# Fitting an antibody to a bacterial PIN domain

The target is a bacterial PIN domain-containing protein, and the binder is an antibody Fv.

Target sequence: MRALLDTHVFLWLQTVPERLGAHLDMLADPQTELLVSAASSWEIAVKYALGRLPLPESPERWTPERIRAIGAQPISIEHGHVLAVAALPRLHRDPFDRVLVAQALVLDATLTTADEVLTRYPARTLLVGGRA

Starting design: VH: QVQLVQSGAEVKKPGASVKVSCKAFGYTFTSRNIHWVRQAPGQGLEWVGWIRPSDGASNYAQKFQGRVTMTRDTSISTAYMELSRLRSDDTAVYYCARDALIELDLPIWGQGTMVTVSS VL: DIQMTQSPSSVSASVGDRVTIACRASESIEDDLNWYQQRPGKAPQLLIYAADRLQSGVPSRFSGSGSGTDFTLTINSLQPEDFATYYCQQDEEFPFTFGGGTKLEIK

Folding the sequences together gives this model.
């Protein structure tokens, strides 16, 4: 399985992996290919600069280290990926999420997300993380 | 274990400045933002701003822009808030608070510093 | 700025009662809502984060619910130590803003 992580799921793996519940075993399985988009790195950098994402060090150092630590593959953003956003239904406005949905479609990957609204897009999704 | 300890109470005259300190213990000081929140006597809570200790970046509520300066000294794990051109309605308890890792809730608060502005 | 409106401003209740406090945001804040307890002369203490997640060490009689604009803090079976002022606060965007507070008093 090729799992494209949304930004929240990527962050949860670093901090509170127990929130992933039964899906943690699947994400930790060596047969599962973890993908992390440059869109998530971009979102992290923006939120950090705005003070909305506390990290122990700059995202320039933190994010690449954490991608490597979980054995994920960093995925570049290509023109074809971002242009595919134009065909998405207007279900919400988050541009980072919309790029991730488009990449999941183009790359034929499963978007692994904690956000229910993303499951309504035409990409294959896996909803993780329940509320207590 | 994890705690924020603030400087003592201050009495100031209108037009003066005050600098409140907030010393962090029990965690890596540069790993979290420090927020400042004030509370006038008998009133609610008002966010003043935050500072990121790792690089000194800060953000202030519009109301305080131009009068507040937030700084830190990473060698002694201490954040500072300086408020200038004080007026009587700046009389309040000033709290420092630390946010959570990844999330922006404020789980750790200092004990507060009373600043009294009176002529 | 996002305005937070809290109701009621005060409530009188007895030990053992169930109390509900409401908080409304002027625009959607998704689940970016925190609840704090403040006892007289003390700093606020975090109770609930992300609308419904209980902070470590907080008794299970406290619970939060809601999303979007309407949020609720519920205290089941009040204890003597629960008589304090409660604040909601949004962390969806800066500046952070707080509700006006709800003072919970012994009846």
């Amino acid at each position: 399985m090729r799992a494209l992580l949304d930004t929240h799921v990527f962050l949860w793996l670093q901090t509170v992996p127990e929130r992933l519940g039964a899906h943690l075993d699947m994400l930790a399985d060596p047969q599962t290919e973890l993908l992390v988009s440059a869109a998530s790195s971009w979102e992290i950098a923006v939120k950090y600069a705005l003070g909305r994402l506390p990290l122990p060090e700059s995202p320039e150092r933190w994010t690449p280290e954490r991608i490597r630590a979980i054995g994920a593959q960093p995925i570049s953003i290509e023109h074809g990926h971002v242009l595919a956003v134009a065909a998405l239904p207007r279900l919400h406005r988050d541009p980072f999420d919309r790029v991730l949905v488009a990449q999941a479609l183009v790359l034929d990957a499963t978007l692994t997300t904690a956000d229910e609204v993303l499951t309504r897009y035409p990409a294959r999704t896996l909803l993780v993380g329940g509320r207590a | 274990q994890v705690q924020l300890v603030q400087s003592g109470a201050e009495v100031k005259k209108p037009g003066a400045s005050v600098k409140v300190s907030c010393k962090a213990f029990g965690y890596t000081f540069t790993s979290r933002n420090i927020h400042w929140v004030r509370q006038a006597p008998g009133q609610g809570l008002e966010w003043v701003g935050w500072i990121r200790p790792s690089d000194g970046a800060s953000n202030y509520a519009q109301k305080f822009q131009g009068r507040v300066t937030m700084t830190r000294d990473t060698s002694i794990s201490t954040a500072y808030m300086e408020l200038s051109r004080l007026r009587s309605d700046d009389t309040a308890v000033y709290y420092c608070a630390r946010d959570a890792l990844i999330e922006l809730d404020l789980p750790i608060w200092g004990q507060g510093t009373m600043v009294t502005v009176s002529s | 700025d996002i305005q937070m409106t809290q109701s009621p401003s005060s409530v009188s209740a007895s030990v053992g009662d169930r109390v509900t406090i409401a908080c409304r945001a002027s625009e959607s804040i998704e689940d970016d809502l925190n609840w704090y307890q403040q006892r007289p002369g003390k700093a606020p203490q975090l109770l609930i984060y992300a609308a419904d997640r209980l902070q470590s060490g907080v008794p299970s009689r406290f619970s939060g619910s809601g999303s979007g604009t309407d949020f609720t803090l519920t205290i089941n079976s009040l204890q003597p130590e629960d008589f304090a002022t409660y604040y909601c606060q949004q962390d969806e965007e800066f500046p952070f803003t707080f509700g006006g507070g709800t003072k919970l008093e012994i009846k």

The target site combines helical residues, including Thr15, Arg19, Tyr48 and Trp62, with the Gly51 to Pro56 loop and Arg131 near the C-terminus. Numbering is sequential along each chain. All structures and binding effects here are computed, and only experiments could confirm them.

## Step 1

Q: The starting design has no reliably predicted pose, so its contacts are unknown. What does light-chain Arg53Asp, in CDR-L2, do?

A: It ranks higher and becomes the current lead. Asp53 makes no stable contact, so contacts do not explain the gain. Removing a positive charge may ease the approach to an arginine-rich site.

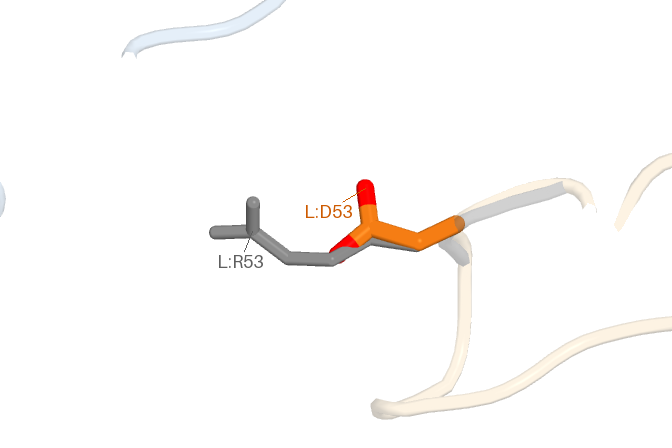
Light-chain Arg53Asp, with the old side chain gray and the new orange; target residues, blue elsewhere, are too distant to be drawn. Dashes in these pictures mark polar contacts in a single prediction; the text follows the consensus of the predictions, so the two can differ.

## Step 2

Q: Heavy-chain Arg32 grazes target Pro54, while heavy-chain Trp50 and Leu104 rest against target Gly51 and Arg52, respectively. Light-chain Phe94 touches both of those. How does heavy-chain Arg32Val + Trp50Ala + Leu104Trp + light-chain Phe94Trp fare?

A: It ranks far lower and is dropped. No dependable pose remains. Shrinking one side chain and enlarging two probably spoils the fit around the target loop, though no single substitution can be blamed.

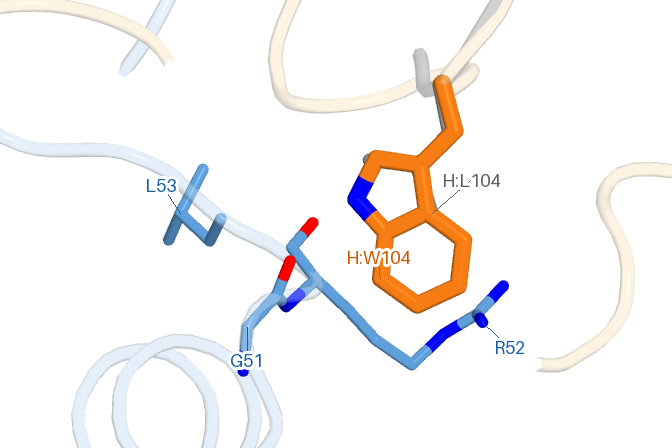
Heavy-chain Leu104Trp beside target Gly51, Arg52 and Leu53.

## Step 3

Q: Heavy-chain Asn33 and Arg52 hydrogen-bond to the target backbone at Gly51 and Tyr48, respectively. That arginine also lies against Tyr48, which heavy-chain Ser54 brushes, and light-chain Phe94 covers target Gly51 and Arg52. What follows from heavy-chain Asn33Val + Arg52Ile + Ser54Arg + light-chain Phe94Asp?

A: Computed binding goes down sharply, so the lead stands. The antibody can no longer be placed reliably. Valine and isoleucine side chains cannot form those hydrogen bonds, and aspartate lacks the aromatic surface, so several losses may add up.

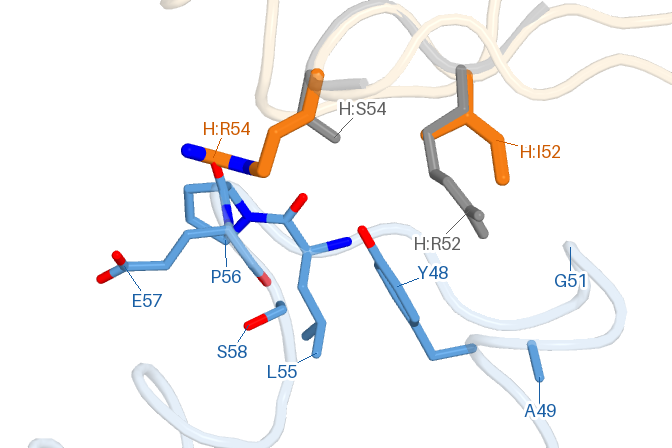
Heavy-chain Arg52Ile + Ser54Arg near target Tyr48, Ala49 and Gly51.

## Step 4

Q: Heavy-chain Asn33 bonds to the backbone of target Gly51, while light-chain Asp53 has no regular partner. What about heavy-chain Asn33Gln + light-chain Asp53Trp?

A: This design is predicted to bind more tightly and takes the lead. Gln33 keeps the hydrogen bond and adds packing against Gly51, while Trp53 meets target Arg19. Glutamine's extra reach and tryptophan's broad ring, a good partner for arginine, could each contribute.

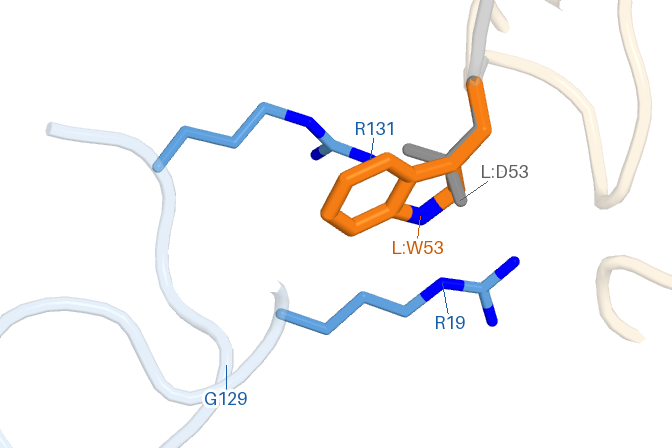
Light-chain Asp53Trp with target Arg19, Gly129 and Arg131.

## Step 5

Q: In CDR-H3, heavy-chain Ala100 just reaches target Pro54, and heavy-chain Leu104 sits against target Arg52 and Pro54. How does Ala100Arg + Leu104His compare?

A: The pair ranks far lower and is discarded. Its pose is uncertain, so new contacts cannot be assigned. A long charged side chain and a polar ring may both fit poorly where aliphatic groups meet the proline.

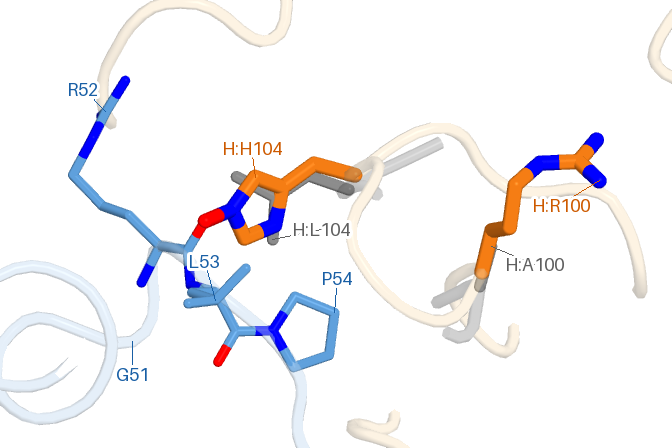
Heavy-chain Ala100Arg + Leu104His beside target Gly51 through Pro54.

## Step 6

Q: Heavy-chain Ser31 touches target Pro56, and heavy-chain Leu104 contacts target Arg52 and Pro54. What is the effect of Ser31Asp + Leu104Phe?

A: The variant is predicted to bind much more weakly, and the lead is unchanged. Again no trustworthy pose emerges. Three different rings at position 104 now accompany large losses, suggesting that leucine's shape matters, although none is tested alone.

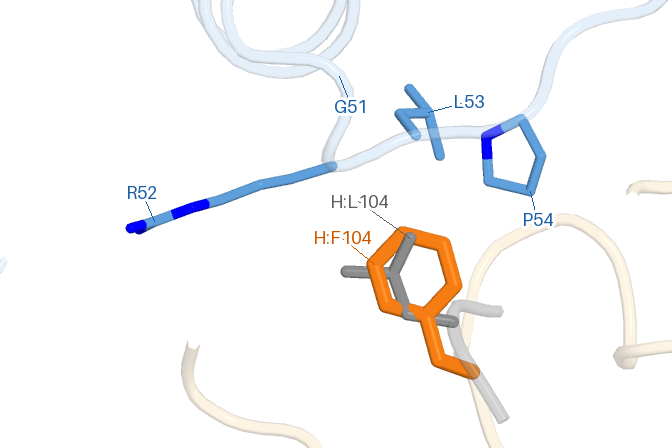
Heavy-chain Leu104Phe with target Gly51, Arg52, Leu53 and Pro54.

## Step 7

Q: Heavy-chain Leu101 lies against target Thr15 and Pro56. Heavy-chain Asp105 and light-chain Ile29 and Phe96 have no lasting target contact. What happens with heavy-chain Leu101Glu + Asp105Arg + light-chain Ile29Val + Phe96Leu?

A: Computed binding goes up, and all four are kept. Glu101 touches the same residues, and the other three still lack partners. Elsewhere, heavy-chain Gln33 gains target Pro54 and light-chain Trp53 gains target Glu18, while light-chain Tyr49 and Asp91 lose hydrogen bonds to target Arg19 and Arg52, respectively. The interface may have resettled, but the cause is not isolated.

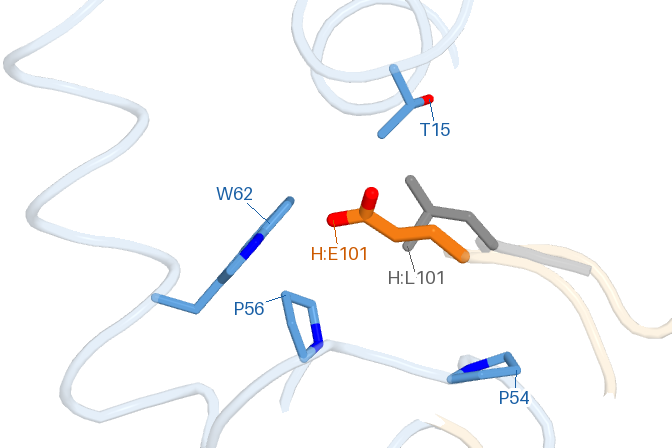
Heavy-chain Leu101Glu among target Thr15, Pro54, Pro56 and Trp62.

## Step 8

Q: Light-chain Glu30, in CDR-L1, makes no consistent target contact. Does Glu30Asp matter?

A: It ranks about the same and is not adopted. Asp30 also lacks a partner, and light-chain Trp53 loses contact with target Arg131. Shortening a noncontacting side chain while keeping its charge plausibly changes little.

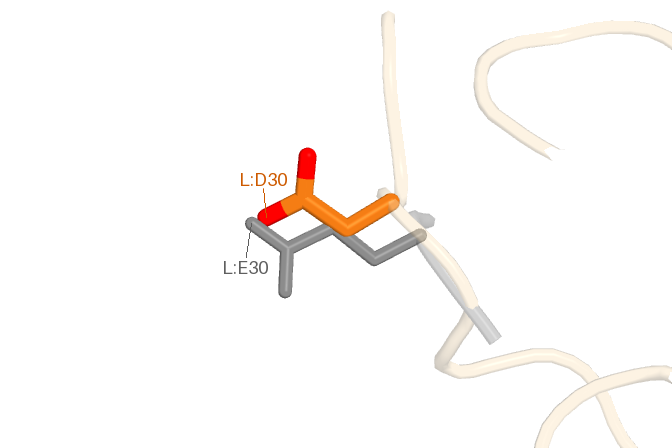
Light-chain Glu30Asp, with no target residue near enough to draw.

## Step 9

Q: Heavy-chain Ile102 nestles against target Leu11, Thr15 and Leu53, and its backbone hydrogen-bonds to that of target Pro54. How does Ile102Tyr fare?

A: Computed binding goes down, so isoleucine stays. Tyrosine keeps the backbone bond and Thr15, but trades Leu11 and Leu53 for target Leu55 and Trp62. Its long, hydroxyl-tipped ring may suit this largely hydrophobic patch less well.

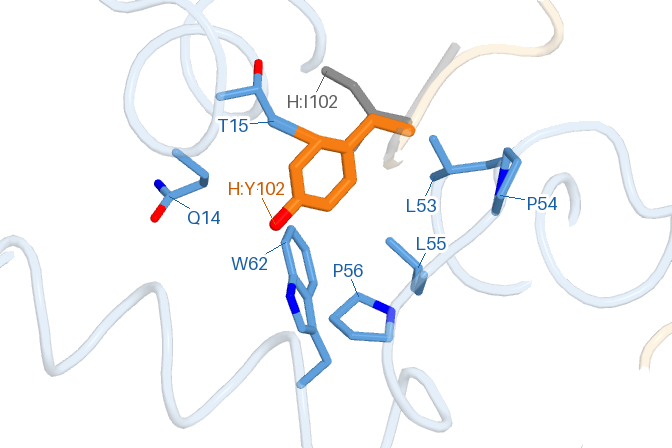
Heavy-chain Ile102Tyr with target Thr15, Leu53, Pro54, Leu55 and Trp62.

## Step 10

Q: Heavy-chain Glu101 touches target Thr15 and Pro56. What does Glu101Phe do?

A: It ranks lower and is set aside. Phenylalanine keeps both contacts and adds target Gln14, Leu55 and Trp62, so lost contacts do not explain the result. The ring may crowd the patch beside heavy-chain Ile102. Touching more of the target need not improve a design.

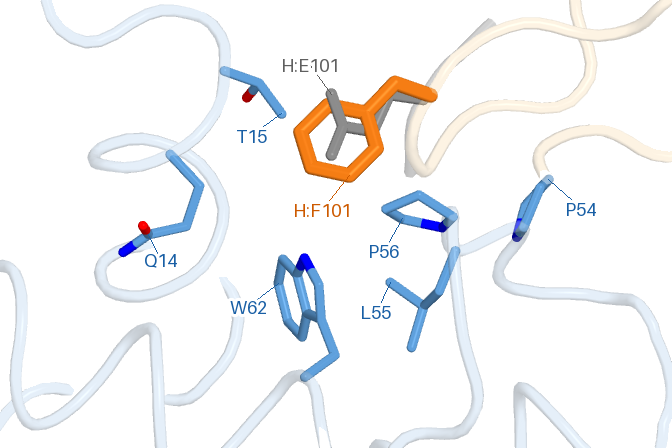
Heavy-chain Glu101Phe near target Gln14, Thr15, Leu55, Pro56 and Trp62.

## Step 11

Q: Heavy-chain Glu101 still meets target Thr15 and Pro56, and its neighbour Ile102 meets target Leu11, Thr15 and Leu53. What comes of Glu101Leu + Ile102Phe?

A: Computed binding holds roughly level, and the current lead remains. Leu101 touches target Leu55 and Pro56. Phe102 retains isoleucine's contacts and adds target Gln14, Leu55 and Trp62. Target Arg131 gains a salt bridge to light-chain Asp31 but loses light-chain Trp53. A ring at 102 seems tolerable in this pairing, without net benefit.

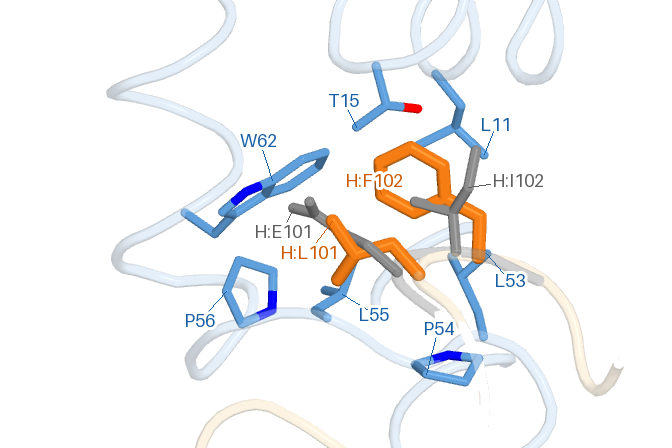
Heavy-chain Glu101Leu + Ile102Phe with target Leu11, Thr15, Leu53, Leu55, Pro56 and Trp62.

## Step 12

Q: Heavy-chain Asp99 rests against target Pro54, and light-chain Glu92, in CDR-L3, makes a backbone hydrogen bond with target Arg52. How does heavy-chain Asp99Asn + light-chain Glu92Asp compare?

A: It is predicted to bind more tightly and becomes the current lead. Both positions keep their contacts. Heavy-chain Ile102 gains target Leu55 and Trp62, while heavy-chain Gln33, Trp50 and Glu101 lose packing against target Gly51, Leu50 and Pro56, respectively. A neutral amide may be easier to bury beside proline than a carboxylate, though either substitution could be responsible.

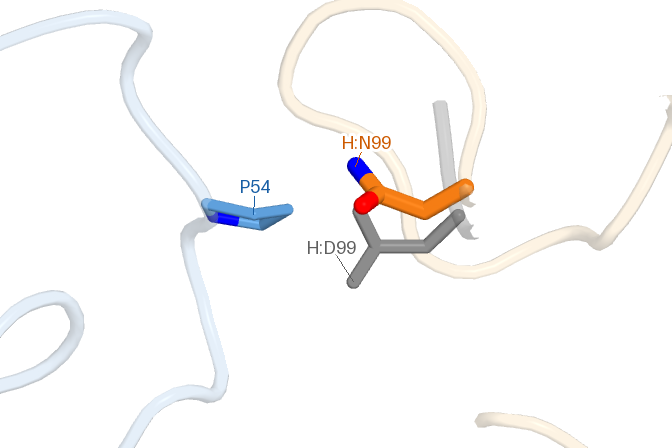
Heavy-chain Asp99Asn beside target Pro54.

## Step 13

Q: Light-chain Tyr49, in the framework, skims target Arg19, and light-chain Glu93 lightly contacts target Arg52. What results from Tyr49Ile + Glu93Gly?

A: The variant ranks lower and is not kept. Ile49 has no stable contact, Gly93 still brushes Arg52, and heavy-chain Arg105 no longer sits near the like-charged Arg19. These changes hardly explain the loss. Glycine may loosen CDR-L3, or the target's arginines may favor the original ring and acid.

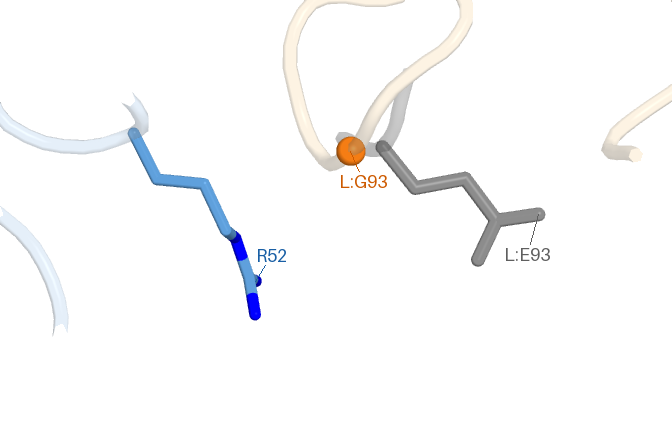
Light-chain Glu93Gly beside target Arg52.

## Step 14

Q: Heavy-chain Glu101 now touches only target Thr15, and light-chain Asp92 holds the backbone hydrogen bond with target Arg52. What does heavy-chain Glu101Leu + light-chain Asp92Glu do?

A: The ranking is essentially unchanged, as is the lead. Leu101 contacts target Thr15 and Pro56, Glu92 only grazes Arg52, and heavy-chain Ile102 regains a backbone bond with target Pro54. Undoing both substitutions costs little, hinting that others drive the gains in steps 7 and 12, unless the two reversals offset each other.

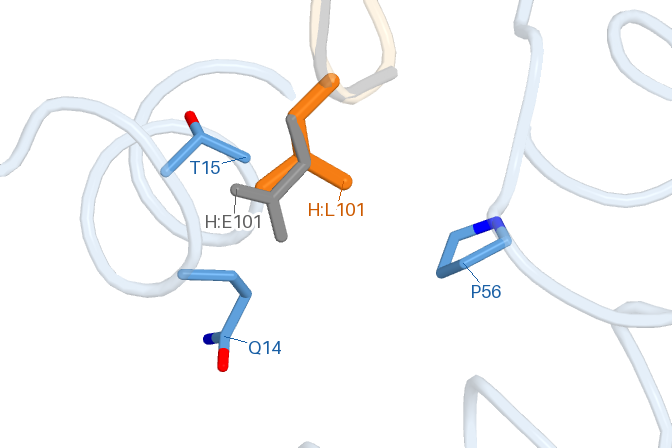
Heavy-chain Glu101Leu with target Gln14, Thr15 and Pro56.

## Step 15

Q: Heavy-chain Ser31 lies against target Pro56, and heavy-chain Ile102 against target Thr15, Leu55 and Trp62. How does Ser31Asn + Ile102Phe fare?

A: Computed binding goes down, and neither is carried forward. Asn31 keeps Pro56, Phe102 adds it to isoleucine's contacts, and light-chain Trp53 loses target Glu18. Because step 11 tolerates Phe102, the cost may come from Asn31 or from the ring's different surroundings.

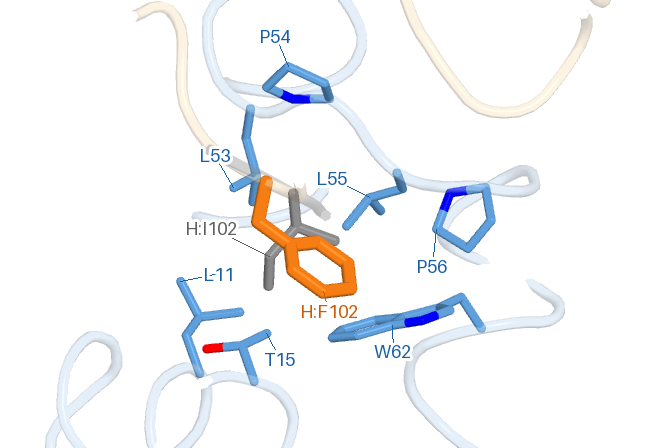
Heavy-chain Ile102Phe among target Thr15, Leu55, Pro56 and Trp62.

## Step 16

Q: Heavy-chain Glu101 and Ile102 share target Thr15, and Ile102 also reaches target Leu55 and Trp62. What about Glu101His + Ile102Leu?

A: Predicted binding is about the same, so the lead stays. His101 touches target Pro56, and Leu102 keeps isoleucine's partners while adding target Gln14. Heavy-chain Arg105 parts from target Arg19, and light-chain Trp53 from target Glu18. Leucine's similar size and hydrophobicity probably make it a workable replacement.

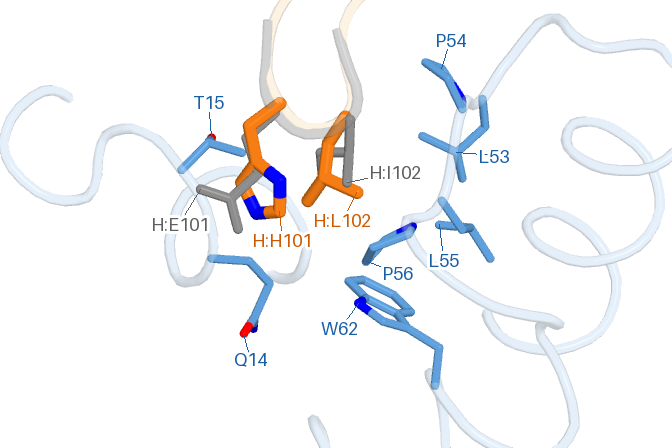
Heavy-chain Glu101His + Ile102Leu with target Gln14, Thr15, Leu55, Pro56 and Trp62.

## What this target wants

The best design is the one from step 12, which ranks far higher than the start and has a confidently predicted interface. It carries heavy-chain Asn33Gln + Asp99Asn + Leu101Glu + Asp105Arg and light-chain Ile29Val + Arg53Trp + Glu92Asp + Phe96Leu.

Final design: VH: QVQLVQSGAEVKKPGASVKVSCKAFGYTFTSRQIHWVRQAPGQGLEWVGWIRPSDGASNYAQKFQGRVTMTRDTSISTAYMELSRLRSDDTAVYYCARNAEIELRLPIWGQGTMVTVSS VL: DIQMTQSPSSVSASVGDRVTIACRASESVEDDLNWYQQRPGKAPQLLIYAADWLQSGVPSRFSGSGSGTDFTLTINSLQPEDFATYYCQQDDEFPLTFGGGTKLEIK

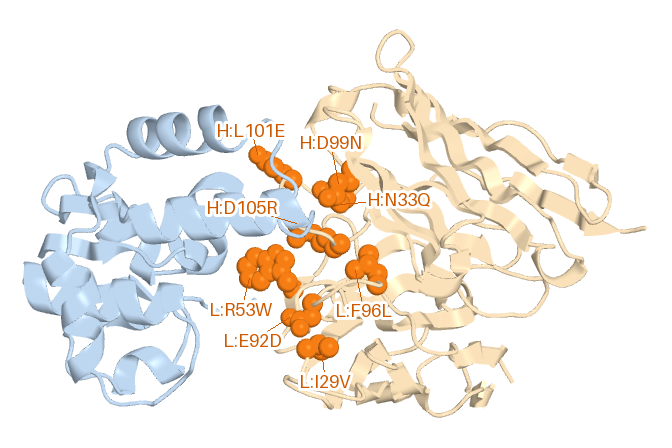
The final complex, with the target pale blue, the binder pale orange and side chains that differ from the start as orange spheres.

The predictions favor a close fit around the target's Tyr48 to Pro56 stretch. Heavy-chain Gln33 and Arg52 supply hydrogen bonds to its backbone, and light-chain Asp92 bonds with target Arg52. Packing comes from aromatic heavy-chain Trp50 and light-chain Phe94, and from the smaller, neutral heavy-chain Ser31, Asn99 and Leu104. At heavy-chain 102, a branched aliphatic side chain suits target Thr15, Leu55 and Trp62. Heavy-chain 101 is more permissive, accepting glutamate, leucine or histidine in the combinations tried.

Around target Arg19 and Arg131, the favored design offers acids and an aromatic face. Heavy-chain Glu103 forms a salt bridge with Arg19, light-chain Asp31 and Asp52 pair with Arg131, and light-chain Trp53 lies against both arginines.

The predictions disfavor arginine at light-chain 53, phenylalanine at heavy-chain 101 and tyrosine at heavy-chain 102, each compared through a single substitution. Less directly, combined substitutions argue against rings at heavy-chain 104, replacing heavy-chain Ser31, and removing the hydrogen bonds and aromatic packing around target Tyr48 and Gly51.